Biochemist: The target is a C_GCAxxG_C_C family protein from Bacillota.

Target sequence: MNLQEWIDHFYLEEHYNCSETIIRAANQYYHLDIDEESMKMLSGFGSGMYTGLTCGALIGCTAVLSKLLIQTKAHDQLDTFRPIIQTCVHNFKEELHDTECRNIRKTWYDPKLHCVHTVQAAGKALEKTINELHNT

Starting minibinder: DPYSEEAQEMADESNFLLWDLEDLKRAGKLVEGEVDAAIAKMRALIEKYPDVKSGIRIVNFAIRRSEALR

Modelled complex:
Amino acid sequence: MNLQEWIDHFYLEEHYNCSETIIRAANQYYHLDIDEESMKMLSGFGSGMYTGLTCGALIGCTAVLSKLLIQTKAHDQLDTFRPIIQTCVHNFKEELHDTECRNIRKTWYDPKLHCVHTVQAAGKALEKTINELHNT
Amino acid sequence: DPYSEEAQEMADESNFLLWDLEDLKRAGKLVEGEVDAAIAKMRALIEKYPDVKSGIRIVNFAIRRSEALR
Repeated sequence: MNLQEWIDHFYLEEHYNCSETIIRAANQYYHLDIDEESMKMLSGFGSGMYTGLTCGALIGCTAVLSKLLIQTKAHDQLDTFRPIIQTCVHNFKEELHDTECRNIRKTWYDPKLHCVHTVQAAGKALEKTINELHNT
Repeated sequence: DPYSEEAQEMADESNFLLWDLEDLKRAGKLVEGEVDAAIAKMRALIEKYPDVKSGIRIVNFAIRRSEALR
């Protein structure tokens, strides 16, 4: 299954929220071996932390990048890690033109499919960011 | 409480109404009657799904938060 098929599986079939969907889909697609207890840490970021703030799918993307890249802590790797997170946010904004759930839903929320487009776009931005790492 | 499409609709729609009120208040554009109009729409969600207890709890929380914006 590709990343988009994993996203549809977890979001539409299993009814995970936006952040849970991204980390679970990436865990399967990239073979990250993230345990269930660790993935539960993402549950609080749904619906922009349930207040319409930062999109939970974007937060999920940054969690995936942290799993891929961090050895011990971010402050030991700021020269490489910080630009990669900034690139991910840039690629996300190219897809959705905002980072806040309260704004993104005005364009992309569907009453039947909910935020699936937002999560799919977040997955696209994540995959683009990871591919750019491999090209450098 | 198992997943329910009705509860998700109730949660999403009531939260969207609340977040719109918060945005208007933050911008200094919240006018008289807008809170009550949003609450009426939230109550209509409860009337649409009167047996969905988890959704009703979520909508009632949004109503209380909306009342605090008056």

Structural biologist: All structures and binding outcomes here are computed, not measured.

Biochemist: Is the binder worse after changing Gln8 to Pro, Phe16 to Met and Arg26 to Trp?

Structural biologist: Yes, predicted binding is far worse. In the binder's first helix, Gln8 rested against target His114, Phe16 against target Arg105 and Tyr109, and Arg26 near the like-charged target Arg102. No reliable placement emerges now. Proline may disrupt the helix, but the substitutions cannot be judged separately.

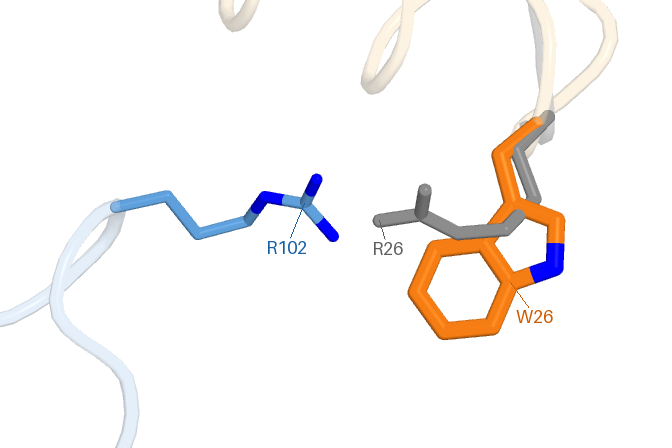
Arg26 to Trp near target Arg102, overlaid on the parent's pose, with old side chains gray, new ones orange and target residues blue. Throughout, dashed lines are the polar contacts of just the one model drawn; the text goes by what most predictions agree on, which may be fewer bonds.

Biochemist: Would Trp19 to Gln make a stronger or weaker candidate?

Structural biologist: Weaker, the prediction suggests. From the first helix, Trp19 lies across target Thr51, Gly52, Cys101 and Arg102. Glutamine keeps Thr51 and hydrogen-bonds to target Arg105, which apparently cannot replace the ring's broad coverage.

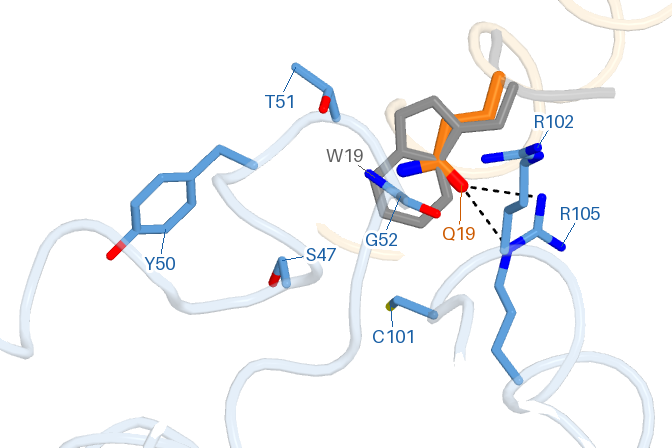
Trp19 to Gln among target Thr51, Gly52, Cys101, Arg102 and Arg105.

Biochemist: How would Tyr3 to Ser, Phe16 to Tyr and Asp20 to Trp change engagement?

Structural biologist: They greatly weaken predicted engagement, leaving the pose uncertain. Serine lacks the ring that Tyr3, in a loop, laid against target His15. Tyrosine adds a hydroxyl beside target Arg105 and Tyr109, and tryptophan cannot form Asp20's salt bridge to Arg105. Any of these could contribute.

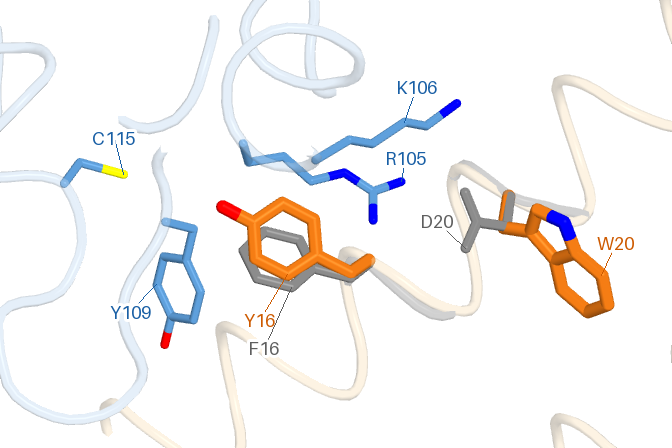
Phe16 to Tyr and Asp20 to Trp, overlaid on the parent's pose near target Arg105 and Tyr109.

Biochemist: Does Phe16 to Gln tend to improve or spoil binding?

Structural biologist: It badly spoils predicted binding, and no dependable complex results. Phenylalanine's flat face suits the target's Tyr109 ring and Arg105 side chain, and a flexible polar amide probably cannot supply that packing.

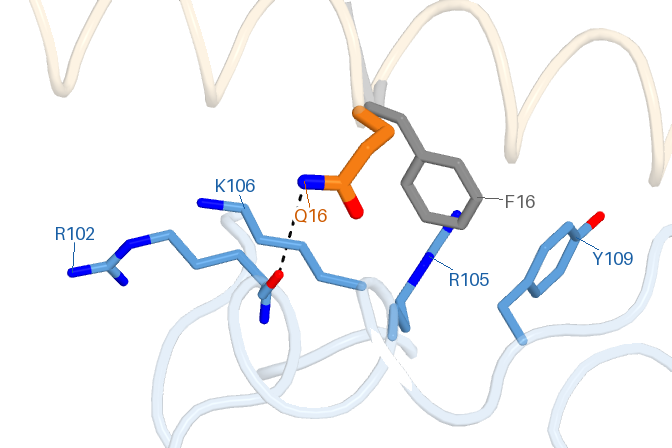
Phe16 to Gln near target Arg105 and Tyr109.

Biochemist: Is the binder worse than the parent sequence after Trp19 to Leu?

Structural biologist: Yes, far worse in the model, with no trustworthy pose. Leucine fares worse than glutamine did, so hydrophobicity alone seems insufficient. The target patch from Thr51 to Arg102 probably favors tryptophan's wide, flat shape.

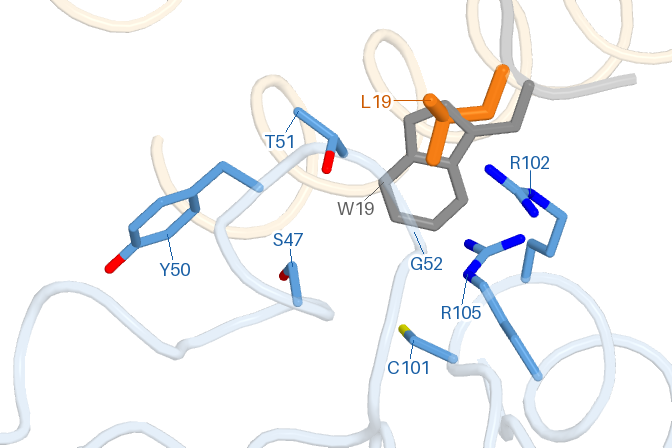
Trp19 to Leu among target Thr51, Gly52, Cys101 and Arg102.

Biochemist: Would Phe16 to Trp, Asp20 to Trp and Arg26 to Asp give a stronger or weaker candidate?

Structural biologist: Much weaker, as computed, and its placement is unresolved. Aspartate should remove the repulsion from target Arg102, but the bridge to target Arg105 is forfeited, and two bulky rings a helical turn apart may crowd the interface.

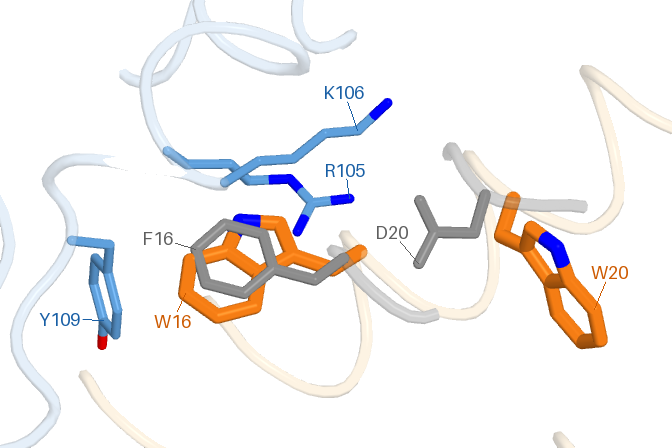
Phe16 to Trp and Asp20 to Trp near target Arg105, Lys106 and Tyr109.

Biochemist: How would Tyr3 to Phe change engagement?

Structural biologist: It weakens predicted engagement. Both rings sit against target His15, so the contacts do not explain this. The hydroxyl, the only chemical difference, seems to matter.

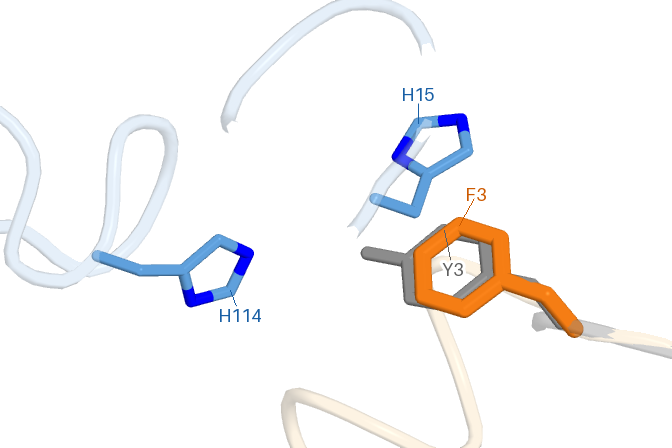
Tyr3 to Phe near target His15 and His114.

Biochemist: Does Gln8 to Asp improve or spoil binding?

Structural biologist: It tends to spoil it in the prediction. Aspartate still touches target His114 and adds a hydrogen bond to it, but binder Glu5 loses its own. The neighboring acids may compete for that histidine.

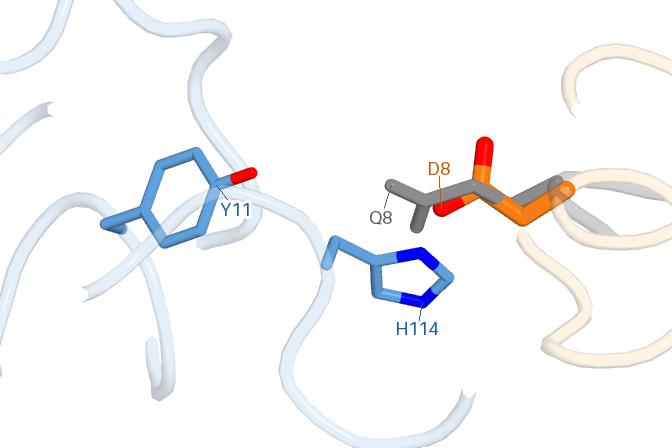
Gln8 to Asp near target Tyr11 and His114.

Biochemist: Is the binder worse after Asp23 to Gln?

Structural biologist: Yes, it is expected to bind far worse, and the model cannot place it confidently. Asp23, in the first helix, formed a salt bridge with target Arg102. Glutamine is longer and neutral, so the charge, and perhaps the short reach, appears important.

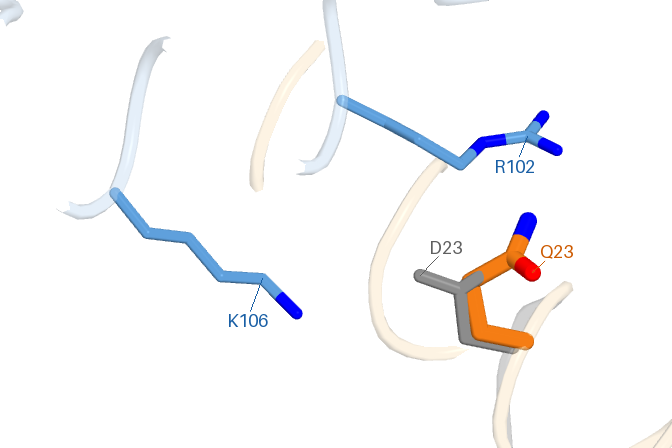
Asp23 to Gln, overlaid on the parent's pose near target Arg102 and Lys106.

Biochemist: Would Glu5 to Val, Asp20 to Thr and Arg26 to Lys yield a stronger or weaker candidate?

Structural biologist: Far weaker by prediction, without a settled pose. Valine cannot make Glu5's hydrogen bond to target His114, threonine lacks the charge that paired with target Arg105, and lysine stays positive near target Arg102. Their shares are unknown.

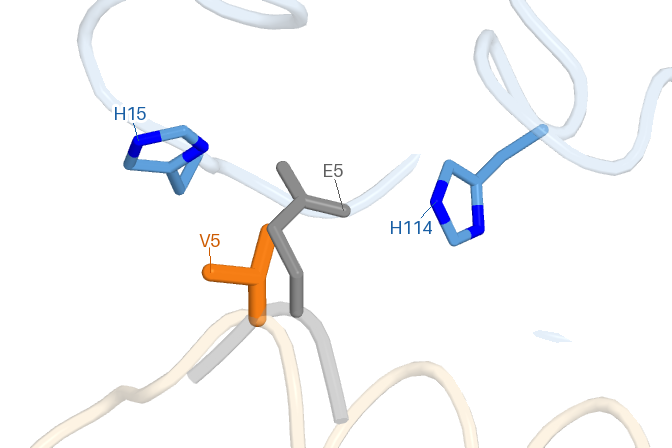
Glu5 to Val near target His15 and His114.

Biochemist: How would Asp12 to Glu, Asn15 to Asp and Arg26 to Glu change engagement?

Structural biologist: They strengthen predicted engagement. All lie in the first helix. Asp12 packed against and hydrogen-bonded to target Tyr109, while the longer Glu12 does both with target His114 too. Position 15, previously clear of the target, now grazes its Ser47. Glu26 makes no lasting contact but removes the positive charge near target Arg102. No substitution earns the credit alone, and together they give the new parent sequence.

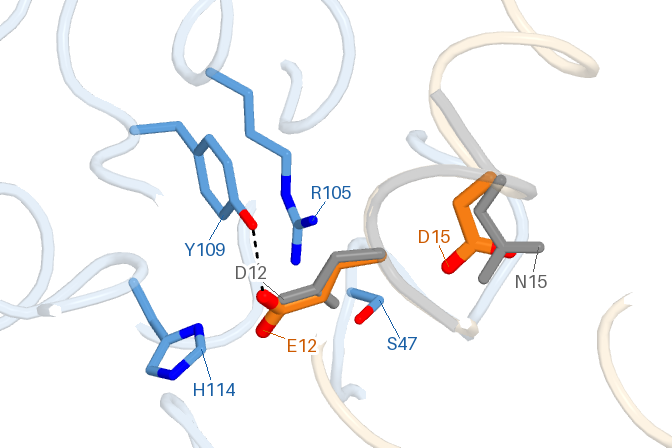
Asp12 to Glu and Asn15 to Asp near target Ser47, Arg105, Tyr109 and His114.

Biochemist: Do Gln8 to Glu, Glu12 to Asp and Asp15 to Asn improve or spoil binding?

Structural biologist: They tend to spoil modelled binding. Glu8 touches target His114 as glutamine did. Asp12 keeps the hydrogen bonds but no longer packs against His114, and binder positions 15 and 19 both lose touch with target Ser47. Shorter reach at 12 or added charge at 8 could be responsible.

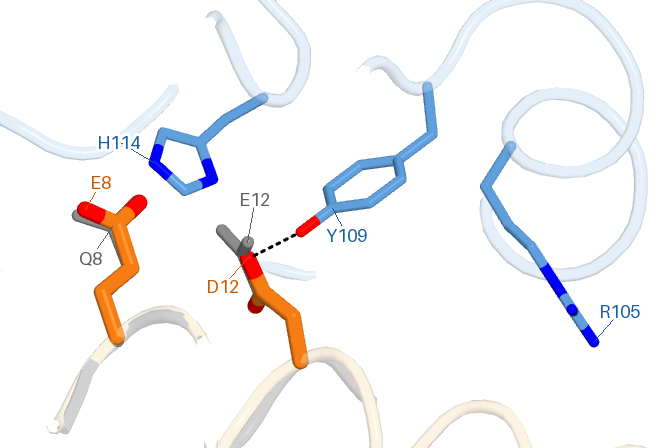
Glu12 to Asp and Gln8 to Glu near target Arg105, Tyr109 and His114.

Biochemist: Is the binder worse after Gln8 to Met, Glu13 to Asn and Arg65 to Gln?

Structural biologist: No, it is predicted to bind better, and becomes the parent sequence. Met8 maintains the packing against target His114 with a less polar side chain. Asn13 gives up a glancing contact with target Tyr109, binder Trp19 leaves target Ser47, and position 65, in the third helix, has no stable contact either way. The contacts do not account for the gain.

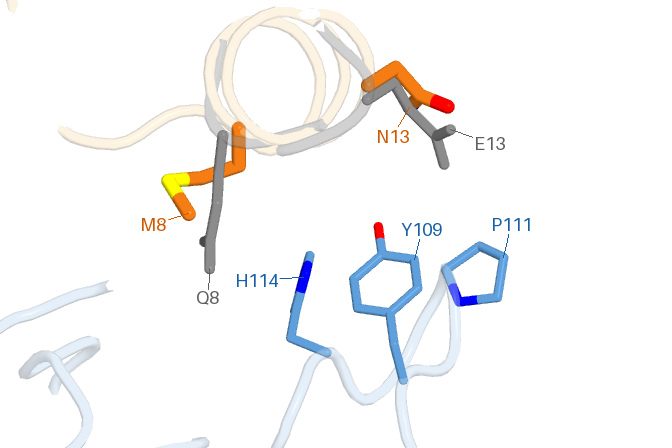
Gln8 to Met and Glu13 to Asn near target Tyr109, Pro111 and His114.

Biochemist: Would Ile56 to Val make a stronger or weaker candidate?

Structural biologist: Neither; it seems equivalent in the prediction, so Ile56 stays. Neither side chain engages the target from this spot in the third helix.

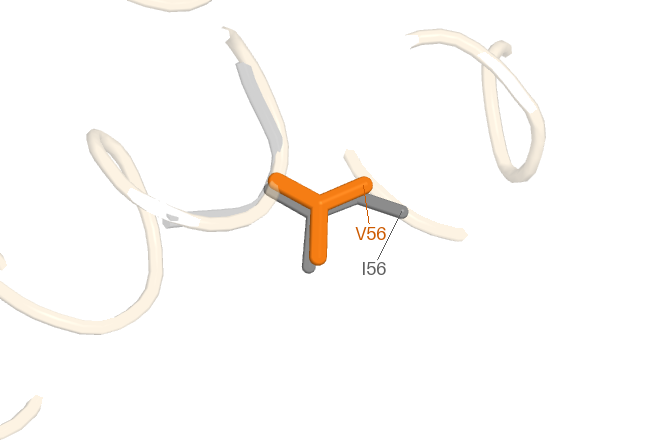
Ile56 to Val, with no target residue close enough to draw.

Biochemist: How would Ala7 to Leu change engagement?

Structural biologist: It strengthens predicted engagement and joins the parent sequence. Neither residue steadily touches the target, so any explanation is indirect. Leucine might brace the first helix, which carries most of the interface.

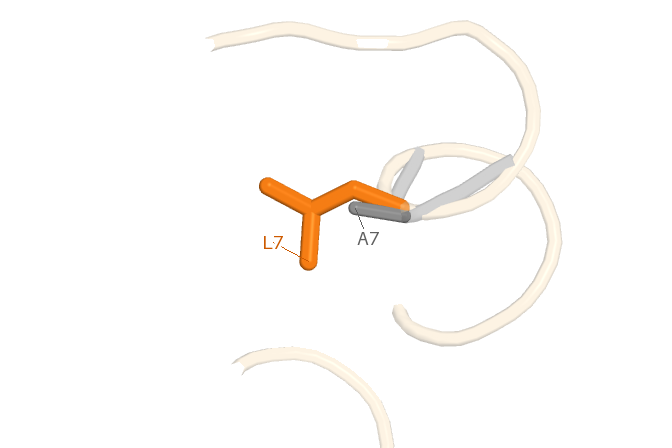
Ala7 to Leu, with no target residue close enough to draw.

Biochemist: Does Glu12 to Ile improve or spoil binding?

Structural biologist: It tends to spoil computed binding. Isoleucine still nestles against target Tyr109 and His114, and binder Trp19 regains target Ser47, but the hydrogen bonds from position 12 disappear. This site appears to need a polar tip as well as packing.

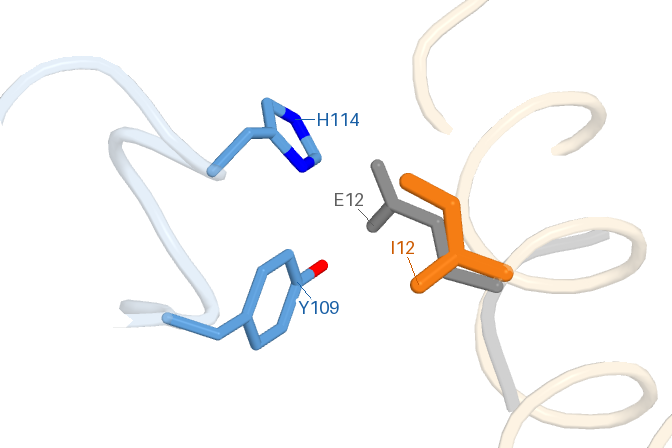
Glu12 to Ile near target Tyr109 and His114.

Biochemist: Which design is best overall?

Structural biologist: The one carrying Leu7, Met8, Glu12, Asn13, Asp15, Glu26 and Gln65. It has a confidently modelled interface and is predicted to bind far better than the starting design.

Final sequence: DPYSEELMEMAENSDFLLWDLEDLKEAGKLVEGEVDAAIAKMRALIEKYPDVKSGIRIVNFAIRQSEALR

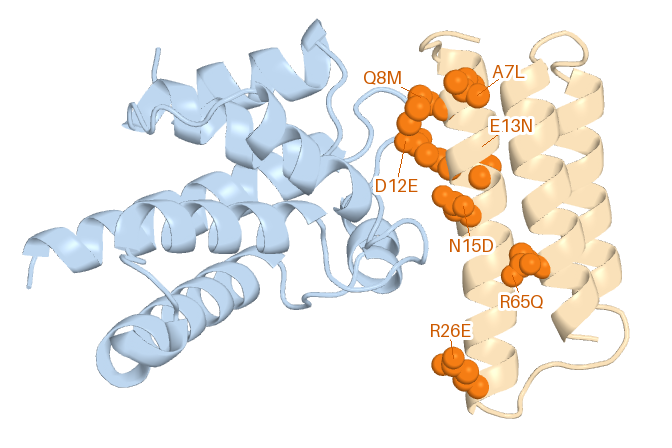
The final complex, with the target pale blue, the binder pale orange and side chains differing from the start as orange spheres.

Biochemist: What does this target want from a binder?

Structural biologist: The predictions favor a helix presenting aromatic rings among acids. Binder Phe16 lies against target Arg105 and Tyr109, Trp19 covers target Thr51, Gly52, Cys101 and Arg102, and Tyr3 meets target His15 from a loop. Binder Asp20 pairs with target Arg105, and Glu22 and Asp23 with Arg102, though only Asp23 among these is tested alone. Binder Glu5 hydrogen-bonds to target His114, and Glu12 reaches both His114 and Tyr109. Away from the interface, leucine is preferred to alanine at 7.

They disfavor losing the rings at 16 or 19, the hydroxyl at 3, the charge at 23 or the polar tip at 12. An acid at 8 and a positive charge at 26 also look best avoided, though the evidence for 26 comes only from combined substitutions.